Engineer: The target is a bacterial HTH arsR-type domain-containing protein: MSMQPGDETESTPHRHPPRSASGQPPASAMERTAQLFRALGDTPRLRLLHLLLEGEWCVSELVATTGEKFSTMSQRLRILRSEGLVNRRRDGNHIFYSLQDQHVADLIRTAVAHAMELESVDVPIDPNTDAD

The starting antibody Fv, numbered sequentially along each chain, is: VH: QVQLQQSDAELVKPGASVKISCKASGYTFTSHLMHWVKQKPEQGLEWIGYILLSSGITKYNEKFKGKATLTADKSSSTAYMQLNSLTSEDSAVYFCKMPPFDYWGQGTTLTVSS VL: DIVMTQSQKFMSTSLGNRVSVTCKASQNVDKGLAWFQQKPGQSPKTLIYSSDLRASGVPDRFTGSGSGTDFTLTINNVQSEDLAEYFCQQYDDVLETFGGGTKLEIK

Co-folded model of the target and the binder:
């Protein structure tokens, strides 16, 4: 029984098996993803997002931890919220910030972990001469 | 309801040390930051410093470095302020307060008298 | 340090009047400014934060305004329970500082 209707018997000289295009995200999702990574391309924003891995924070606690001015921290949080990276929750006089969702948390955690792996490689820069 | 409960008034001799406590209860368990403020009659309010309850990170007003030491027990949501080498200038009411700016403790009166 | 100045040490007014308490910062503190009320024998109570946001449970006759260096607390329709001292505080810088206070008397 031949269940290979897409049997690439066309054994083209290029030897490339067909790639599935059915799983491609819409162009708008790719554009939004690119914007998301541009928003993350800022060390103070990444540090802030990394702190938020620990849970909800108010602006004063973030100021205390980072040593930055309250107005600077508030503006940074506003930007991150507009980019869909953090949530704001009001409870009476208290305003708390947290990561938008688990996807953002996983993204930050994975990116930082990968970066830390790169830093732990104590290999002289000159290994570019490595003949491999 | 949120409450910051401070320890009782203290009457101490010059040269002694005192440790004032501030216990947070109620909804404030989500807050990790505690500030301390000194108030003397006719001298207004003076910020001493803060402690982040979760990590123990502190920041002090330069005037109180060496005078005040801030500590915390996050499991009991209690902050502490120790005042050393007491003099009459340390006689005041001391408040703890918790951002975001809503909650003040009831105050602890310290009297330093020979 | 950022010096907070309340030039009016005492103010006197009558019930129902409108009064304004001023506060000036020696440096730009943006909107990192709070107002406190302290009644005799009591701990301070937060009235306004972020320059113009009322704290929970504070009557709407209390309003705050200003940004940068010049700030105002306005009390409309003054009531007898408004007899108190009013302090401003900046929290934009980590070294927080307080104004000297303004005592409001009601005749």
């Amino acid at each position: 029984m031949s269940m290979q209707p897409g049997d690439e018997t066309e054994s083209t000289p290029h030897r490339h098996p067909p790639r599935s295009a059915s799983g491609q995200p819409p162009a708008s999702a790719m554009e939004r993803t690119a914007q998301l990574f541009r928003a993350l391309g800022d060390t103070p924003r990444l540090r802030l997002l990394h702190l938020l891995l620990e849970g909800e924070w108010c602006v004063s606690e973030l100021v205390a931890t980072t040593g930055e001015k309250f107005s600077t921290m508030s503006q940074r949080l506003r930007i991150l919220r507009s980019e869909g990276l953090v949530n704001r929750r009001r409870d009476g006089n208290h305003i708390f910030y947290s990561l938008q969702d688990q996807h953002v948390a996983d993204l930050i955690r994975t990116a930082v972990a990968h970066a830390m792996e790169l830093e732990s490689v104590d290999v002289p820069i000159d290994p570019n001469t490595d003949a491999d | 309801q949120v409450q910051l409960q401070q320890s009782d008034a203290e009457l101490v001799k010059p040269g002694a040390s005192v440790k004032i406590s501030c216990k947070a209860s109620g909804y404030t368990f989500t807050s990790h930051l505690m500030h301390w403020v000194k108030q003397k009659p006719e001298q207004g309010l003076e910020w001493i410093g803060y402690i982040l309850l979760s990590s123990g990170i502190t920041k002090y007003n330069e005037k109180f470095k060496g005078k005040a030491t801030l500590t915390a027990d996050k499991s009991s949501s209690t902050a502490y302020m120790q005042l050393n080498s007491l003099t009459s200038e340390d006689s005041a009411v001391y408040f703890c307060k918790m951002p975001p700016f809503d909650y003040w403790g009831q105050g602890t009166t310290l009297t330093v008298s020979s | 340090d950022i010096v907070m100045t309340q030039s009016q040490k005492f103010m006197s007014t009558s019930l129902g009047n409108r009064v304004s308490v001023t506060c000036k910062a020696s440096q730009n503190v943006d909107k990192g400014l709070a107002w406190f009320q302290q009644k005799p024998g009591q701990s301070p109570k937060t009235l306004i934060y972020s320059s113009d946001l009322r704290a929970s449970g504070v009557p709407d006759r209390f309003t705050g305004s200003g940004s940068g260096t010049d700030f105002t607390l306005t009390i409309n329709n003054v009531q007898s329970e408004d007899l108190a001292e009013y302090f401003c505080q900046q929290y934009d810088d980590v070294l927080e500082t307080f104004g000297g206070g303004t005592k409001l008397e009601i005749k």

Analyst: Every structure and binding outcome here is a model's prediction, with nothing measured.

Engineer: Take VH Tyr27 to Phe and VH Leu52 to Thr. The start has no reliable placement on the target, so their contacts are unknown. Would this variant bind better?

Analyst: Probably not; it is predicted to fall short. Its placement is also uncertain, so no contact explains why.

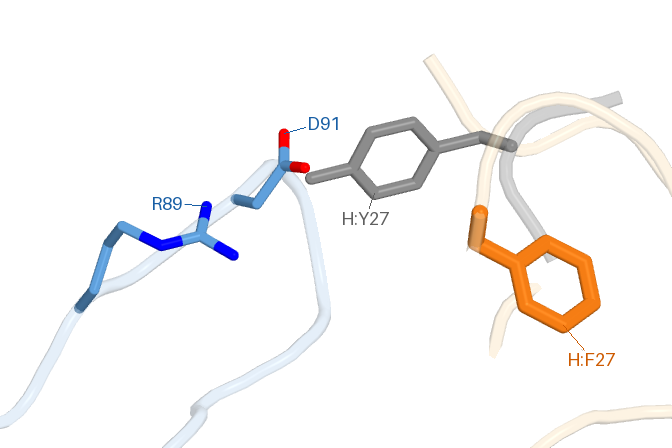
VH Tyr27 to Phe, with the old side chain gray, the new one orange, and target Arg89 and Asp91 blue. Each close-up shows one of several predicted models, with close polar atoms joined by dashes; some don't hold up in repeat predictions, and the text doesn't count them.

Engineer: What is your verdict on VH Pro100 to Ser with VL Asp30 to Leu, again with unknown contacts?

Analyst: Unfavourable; predicted binding goes down. No dependable complex emerges to suggest a reason.

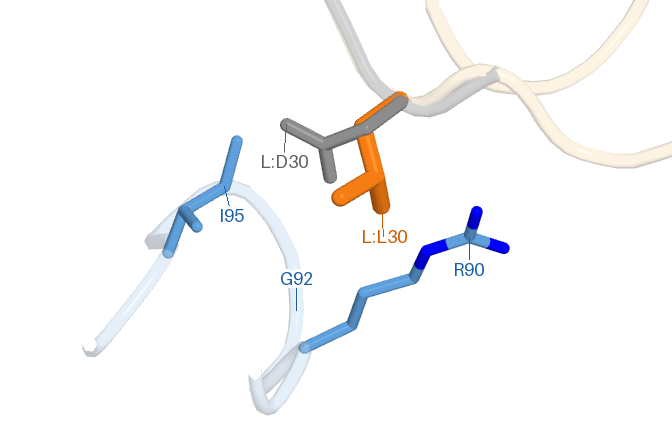
VL Asp30 to Leu, with the old binder overlaid on the new pose and target Arg90, Gly92 and Ile95 shown.

Engineer: Suppose the start took VH Tyr50 to Pro and VL Asp30 to Gln. An upgrade?

Analyst: No, a predicted downgrade, with the interface still unresolved. The start remains the current lead.

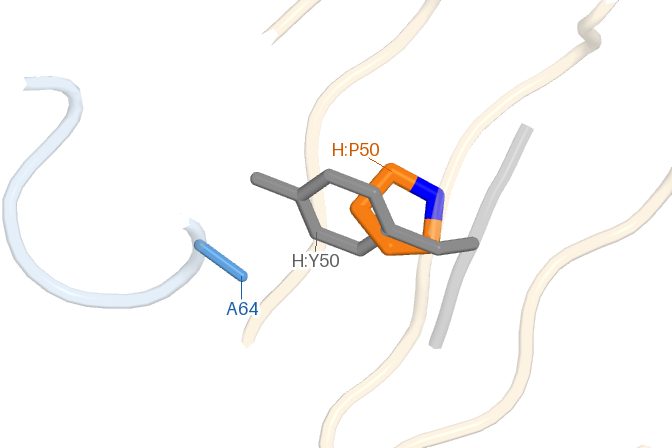
VH Tyr50 to Pro, with target Ala64.

Engineer: Would VH Phe101 to Tyr in CDR-H3, with VL Leu53 to Glu in CDR-L2, beat it?

Analyst: Most likely, yes; predicted binding improves, making this the current lead. VL Glu53 forms a salt bridge with target Arg90, while VH Tyr101 makes no lasting contact. The charge pair may help settle the complex, though neither edit is tested alone.

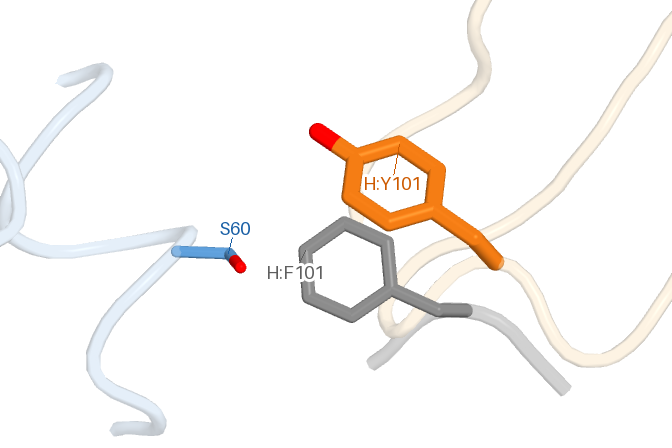
VH Phe101 to Tyr, with target Ser60.

Engineer: How do you rate VH Ser31 to Arg with VL Tyr91 to Val? The serine grazes target Glu61, and the tyrosine rests against target Phe70.

Analyst: Strongly unfavourable; predicted binding drops sharply, and the placement becomes uncertain again. Losing the ring or crowding in an arginine could be responsible.

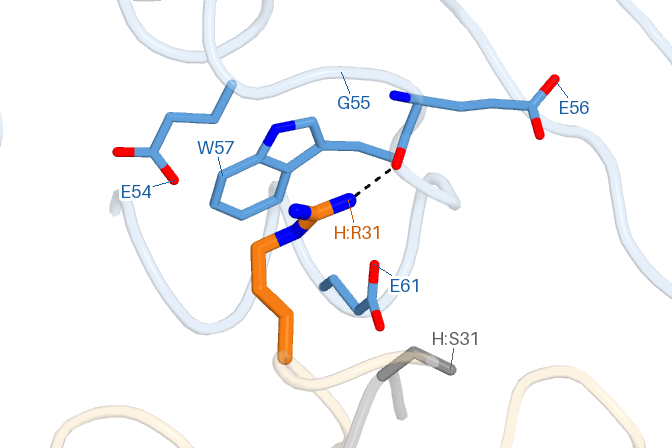
VH Ser31 to Arg, with target Glu54, Glu56, Trp57 and Glu61.

Engineer: Would VH His32 to Phe with VL Ala55 to Leu be an upgrade? The histidine's backbone hydrogen-bonds to target Glu61; the alanine just reaches target Asn93.

Analyst: No, more of a wash in the model, so neither is kept. VL Leu55 presses against Asn93 and VH Ser31 gains a hydrogen bond to Glu61, but VH Phe32 only skims that glutamate and VH Leu52 loses its packing there. Gains and losses may cancel.

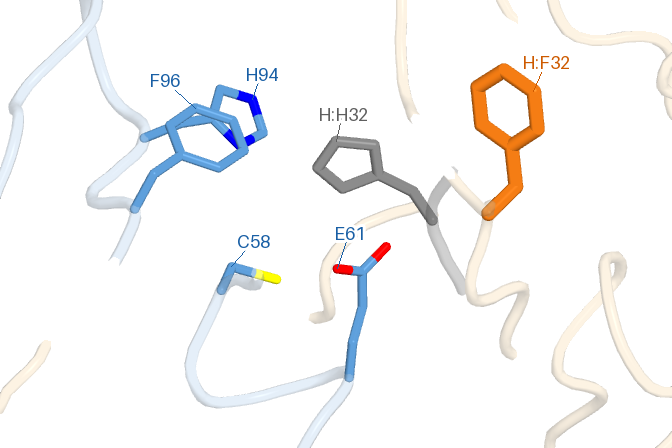
VH His32 to Phe, with target Cys58, Glu61, His94 and Phe96.

Engineer: Pair VL Ala55 to Leu with VH Phe29 to Arg instead. That phenylalanine has no stable target contact. Would this beat the current lead?

Analyst: Most likely, yes, by a large predicted margin; both edits carry forward. VH Arg29 forms a salt bridge with target Glu61, hydrogen-bonds to target Glu56's backbone and lies against target Phe96. VL Leu55 meets Asn93 again, and VH Leu33 now contacts Glu61. The new charge pair plausibly matters, although the leucine may contribute.

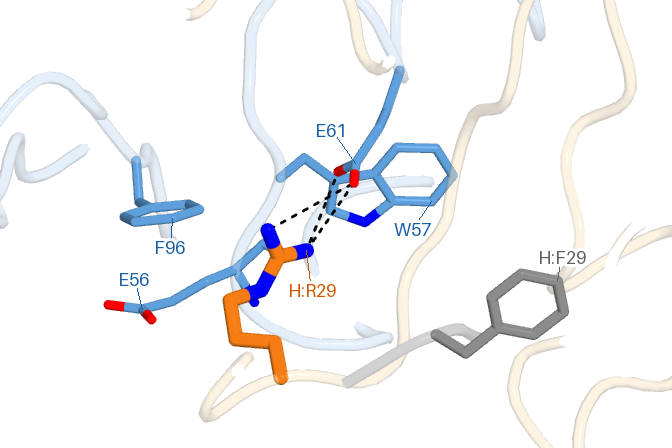
VH Phe29 to Arg, with the old binder overlaid on the new pose and target Glu56, Trp57, Glu61 and Phe96 shown.

Engineer: Your verdict on VH Met34 to Ile with VL Tyr91 to Phe? The methionine makes no consistent contact; the tyrosine touches target Phe70.

Analyst: Favourable; predicted binding goes up, and both are kept. VH Ile34 stays off the target and VL Phe91 still meets Phe70, so the contacts don't explain the gain.

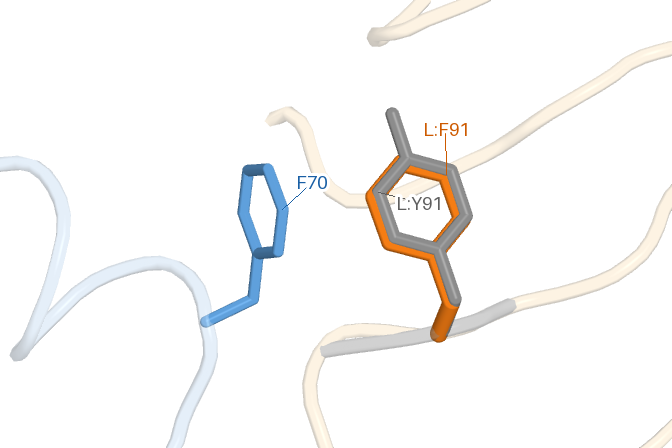
VL Tyr91 to Phe, with target Phe70.

Engineer: Suppose we change only VL Ser56 to Ile, where the serine brushes target Asn93. An upgrade?

Analyst: Yes, a predicted upgrade, and the new current lead. Ile56 nestles against target Gly92 and Asn93, its backbone hydrogen-bonding to the latter. VH Asp102 also gains packing against target Asn93 and His94, plus a hydrogen bond to His94. The larger, branched side chain probably seats this target loop more snugly.

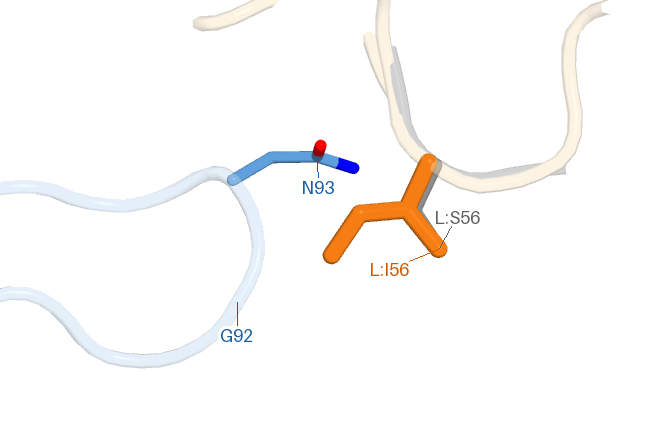
VL Ser56 to Ile, with target Gly92 and Asn93.

Engineer: Would VH Leu33 to Glu with VH Asp102 to Tyr do better? The leucine lies against target Ser60, Glu61 and Ala64; the aspartate hydrogen-bonds to target Asn93 and His94.

Analyst: Probably not; it is predicted to fall far short. VH Glu33 hydrogen-bonds to Ser60 but leaves Glu61, VH Tyr102 disengages, and VL Tyr49 loses its bond to Ser60. Repulsion between the glutamates and the lost loop bonds are both plausible causes.

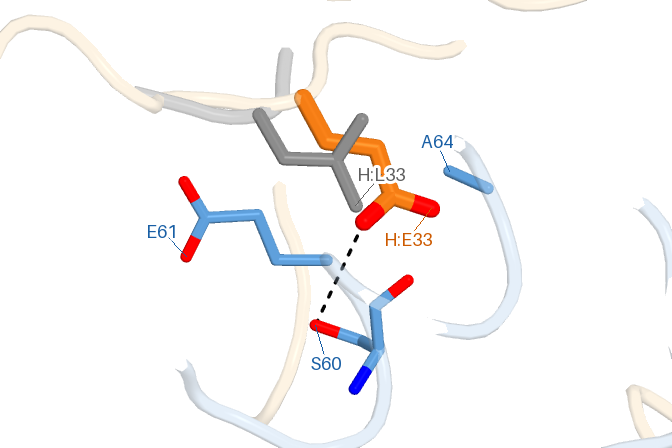
VH Leu33 to Glu, with target Ser60, Glu61 and Ala64.

Engineer: How would you judge VL Leu55 to Phe with VL Asp92 to Ser? The leucine contacts target Asn93. The aspartate touches target Lys69 and hydrogen-bonds to target Phe70 and Ser71.

Analyst: Very unfavourable; modelled binding falls steeply. VL Phe55 still contacts Asn93, but VL Ser92 keeps only the backbone bond to Phe70. Losing the carboxylate's hold on Ser71 may be costly, even though VL Asp30 picks up a bond there.

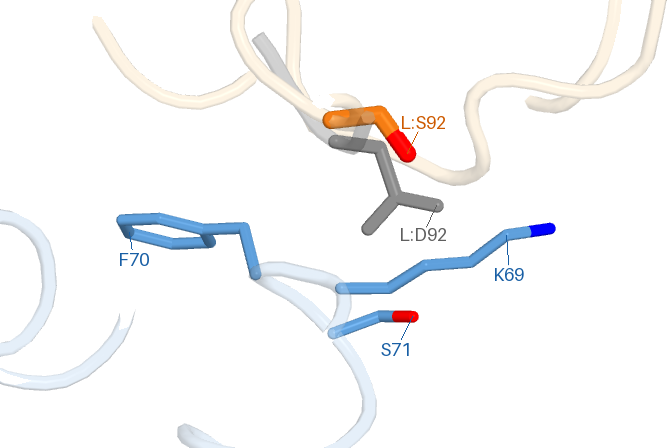
VL Asp92 to Ser, with target Lys69, Phe70 and Ser71.

Engineer: Is VL Ile56 to Tyr with VL Phe91 to Tyr an upgrade? The isoleucine covers target Gly92 and Asn93, and the phenylalanine meets target Phe70.

Analyst: No, an expected downgrade. VL Tyr91 retains Phe70, but VL Tyr56 touches only Gly92, and VH Tyr101 replaces VH Pro100 against target Asn93 and His94. That rearrangement may fit the loop less well.

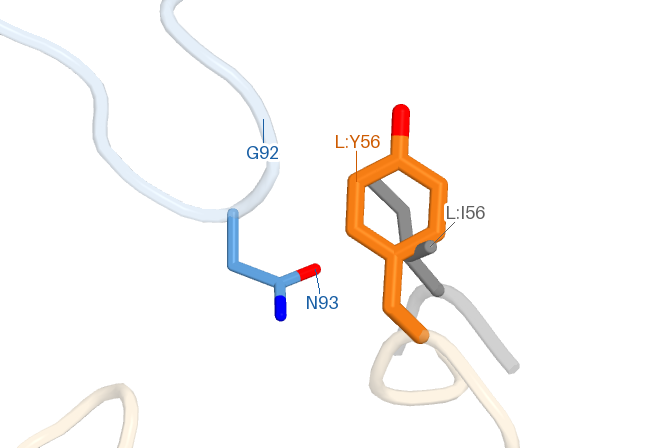
VL Ile56 to Tyr, with target Gly92 and Asn93.

Engineer: Would VH Leu33 to Val alone, shortening the side chain against target Ser60, Glu61 and Ala64, beat the current lead?

Analyst: Probably not; they are predicted to be even, so leucine stays. Valine keeps Glu61 and Ala64 but misses Ser60, and VL Tyr49's bond to Ser60 goes too. Those serine contacts seem dispensable here.

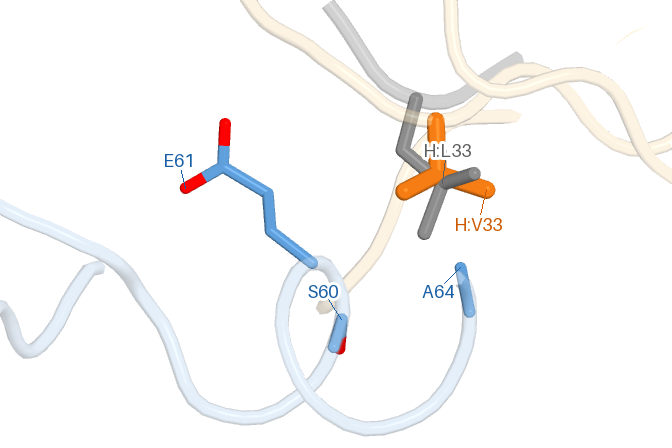
VH Leu33 to Val, with target Ser60, Glu61 and Ala64.

Engineer: Your verdict on VL Phe91 to Ser, at the contact with target Phe70?

Analyst: Heavily unfavourable; predicted binding plunges. Serine hardly reaches Phe70, while VH Leu33 loses target Glu61 and VH Asp102 loses target His94. This lone edit suggests that packing between the rings supports the wider interface.

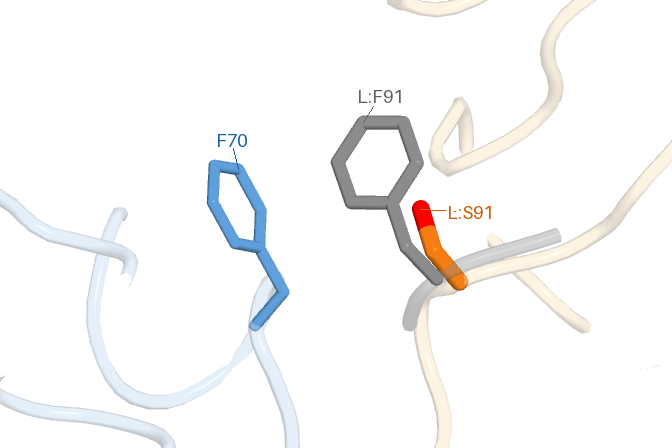
VL Phe91 to Ser, with target Phe70.

Engineer: Suppose we make VH Asp102 to Thr and VL Ile56 to Tyr. Between them, the old residues grip target Gly92, Asn93 and His94. An upgrade?

Analyst: No, a computed downgrade. VH Thr102 makes no sustained contact, and VL Tyr56 keeps just the backbone bond to Asn93. A looser hold on the loop is the likely reason.

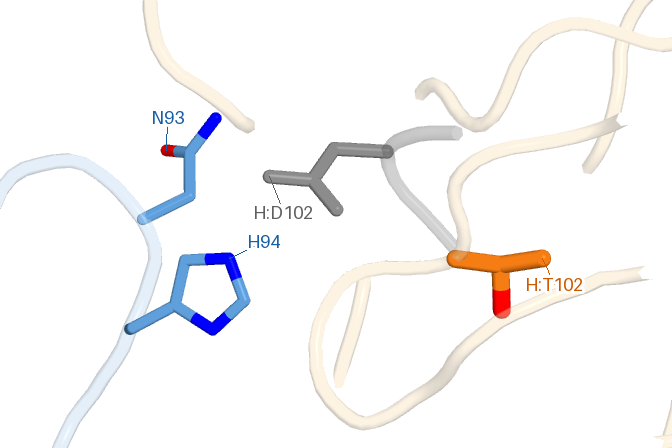
VH Asp102 to Thr, with target Asn93 and His94.

Engineer: At those same contacts, would VH Asp102 to Ile with VL Ile56 to Leu come out ahead?

Analyst: Probably not; the model puts it behind. VL Leu56 preserves the old contacts, but VH Ile102 packs without hydrogen bonds. VH Pro100 leaves the loop, and VL Tyr49 loses target Ser60. Nonpolar packing seems a poor substitute for the aspartate's bonds, though the edits aren't separated.

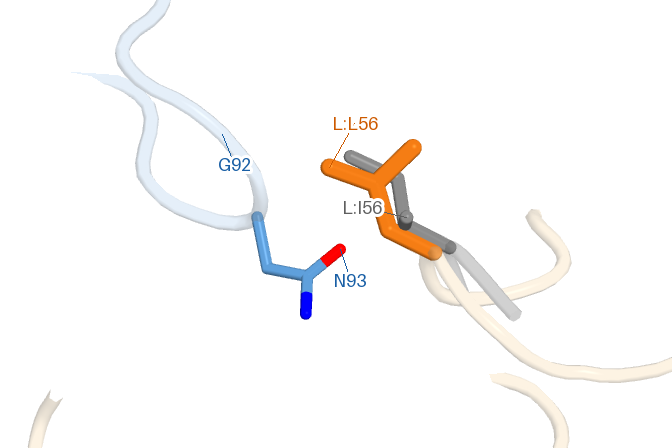
VL Ile56 to Leu, with target Gly92 and Asn93.

Engineer: How do you rate VL Tyr49 to Phe with VL Phe91 to Leu? The framework tyrosine hydrogen-bonds to target Ser60; Phe91 sits against target Phe70.

Analyst: Unfavourable; expected binding goes down. Both new residues contact Phe70, but the hydroxyl's bond is gone and VH Asp102 loses packing against target His94. Leucine may replace the ring imperfectly, though either edit could be responsible.

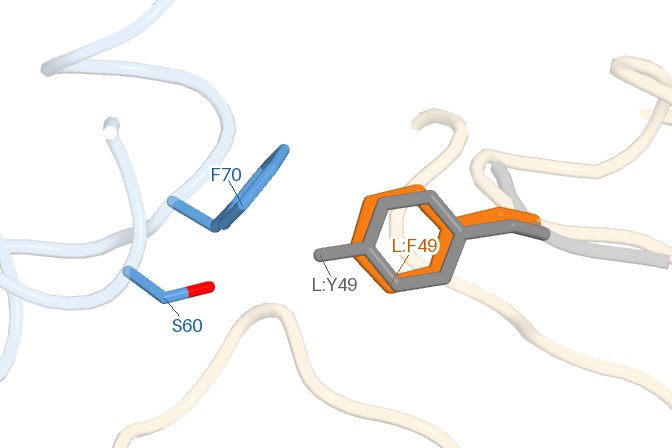
VL Tyr49 to Phe, with target Ser60 and Phe70.

Engineer: Which design is best overall?

Analyst: The current lead, with a confidently modelled interface and far better predicted binding than the start. In VH it carries Phe29 to Arg, Met34 to Ile and Phe101 to Tyr. In VL it carries Leu53 to Glu, Ala55 to Leu, Ser56 to Ile and Tyr91 to Phe.

Its sequence is: VH: QVQLQQSDAELVKPGASVKISCKASGYTRTSHLIHWVKQKPEQGLEWIGYILLSSGITKYNEKFKGKATLTADKSSSTAYMQLNSLTSEDSAVYFCKMPPYDYWGQGTTLTVSS VL: DIVMTQSQKFMSTSLGNRVSVTCKASQNVDKGLAWFQQKPGQSPKTLIYSSDERLIGVPDRFTGSGSGTDFTLTINNVQSEDLAEYFCQQFDDVLETFGGGTKLEIK

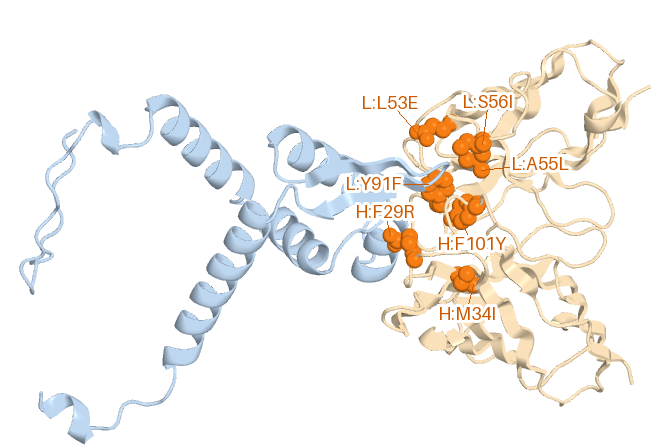
The final complex, with the target pale blue, the binder pale orange and side chains that differ from the start as orange spheres.

Engineer: What does this target want from a binder?

Analyst: The predictions favour complementary charges: VH Arg29 against target Glu61, and VL Glu53 against target Arg90. They favour hydrophobic packing from VL Phe91 on target Phe70, VL Leu55 and Ile56 around target Asn93, and leucine or valine at VH 33 against the helix bearing target Glu61 and Ala64. Aspartates supply hydrogen bonds, from VH 102 to target Asn93 and His94, and from VL 92 to target Ser71.

The clearest thing to avoid is a small side chain at VL 91. Paired edits also argue, less directly, against an acid at VH 33, tyrosine at VL 56, and replacing either aspartate.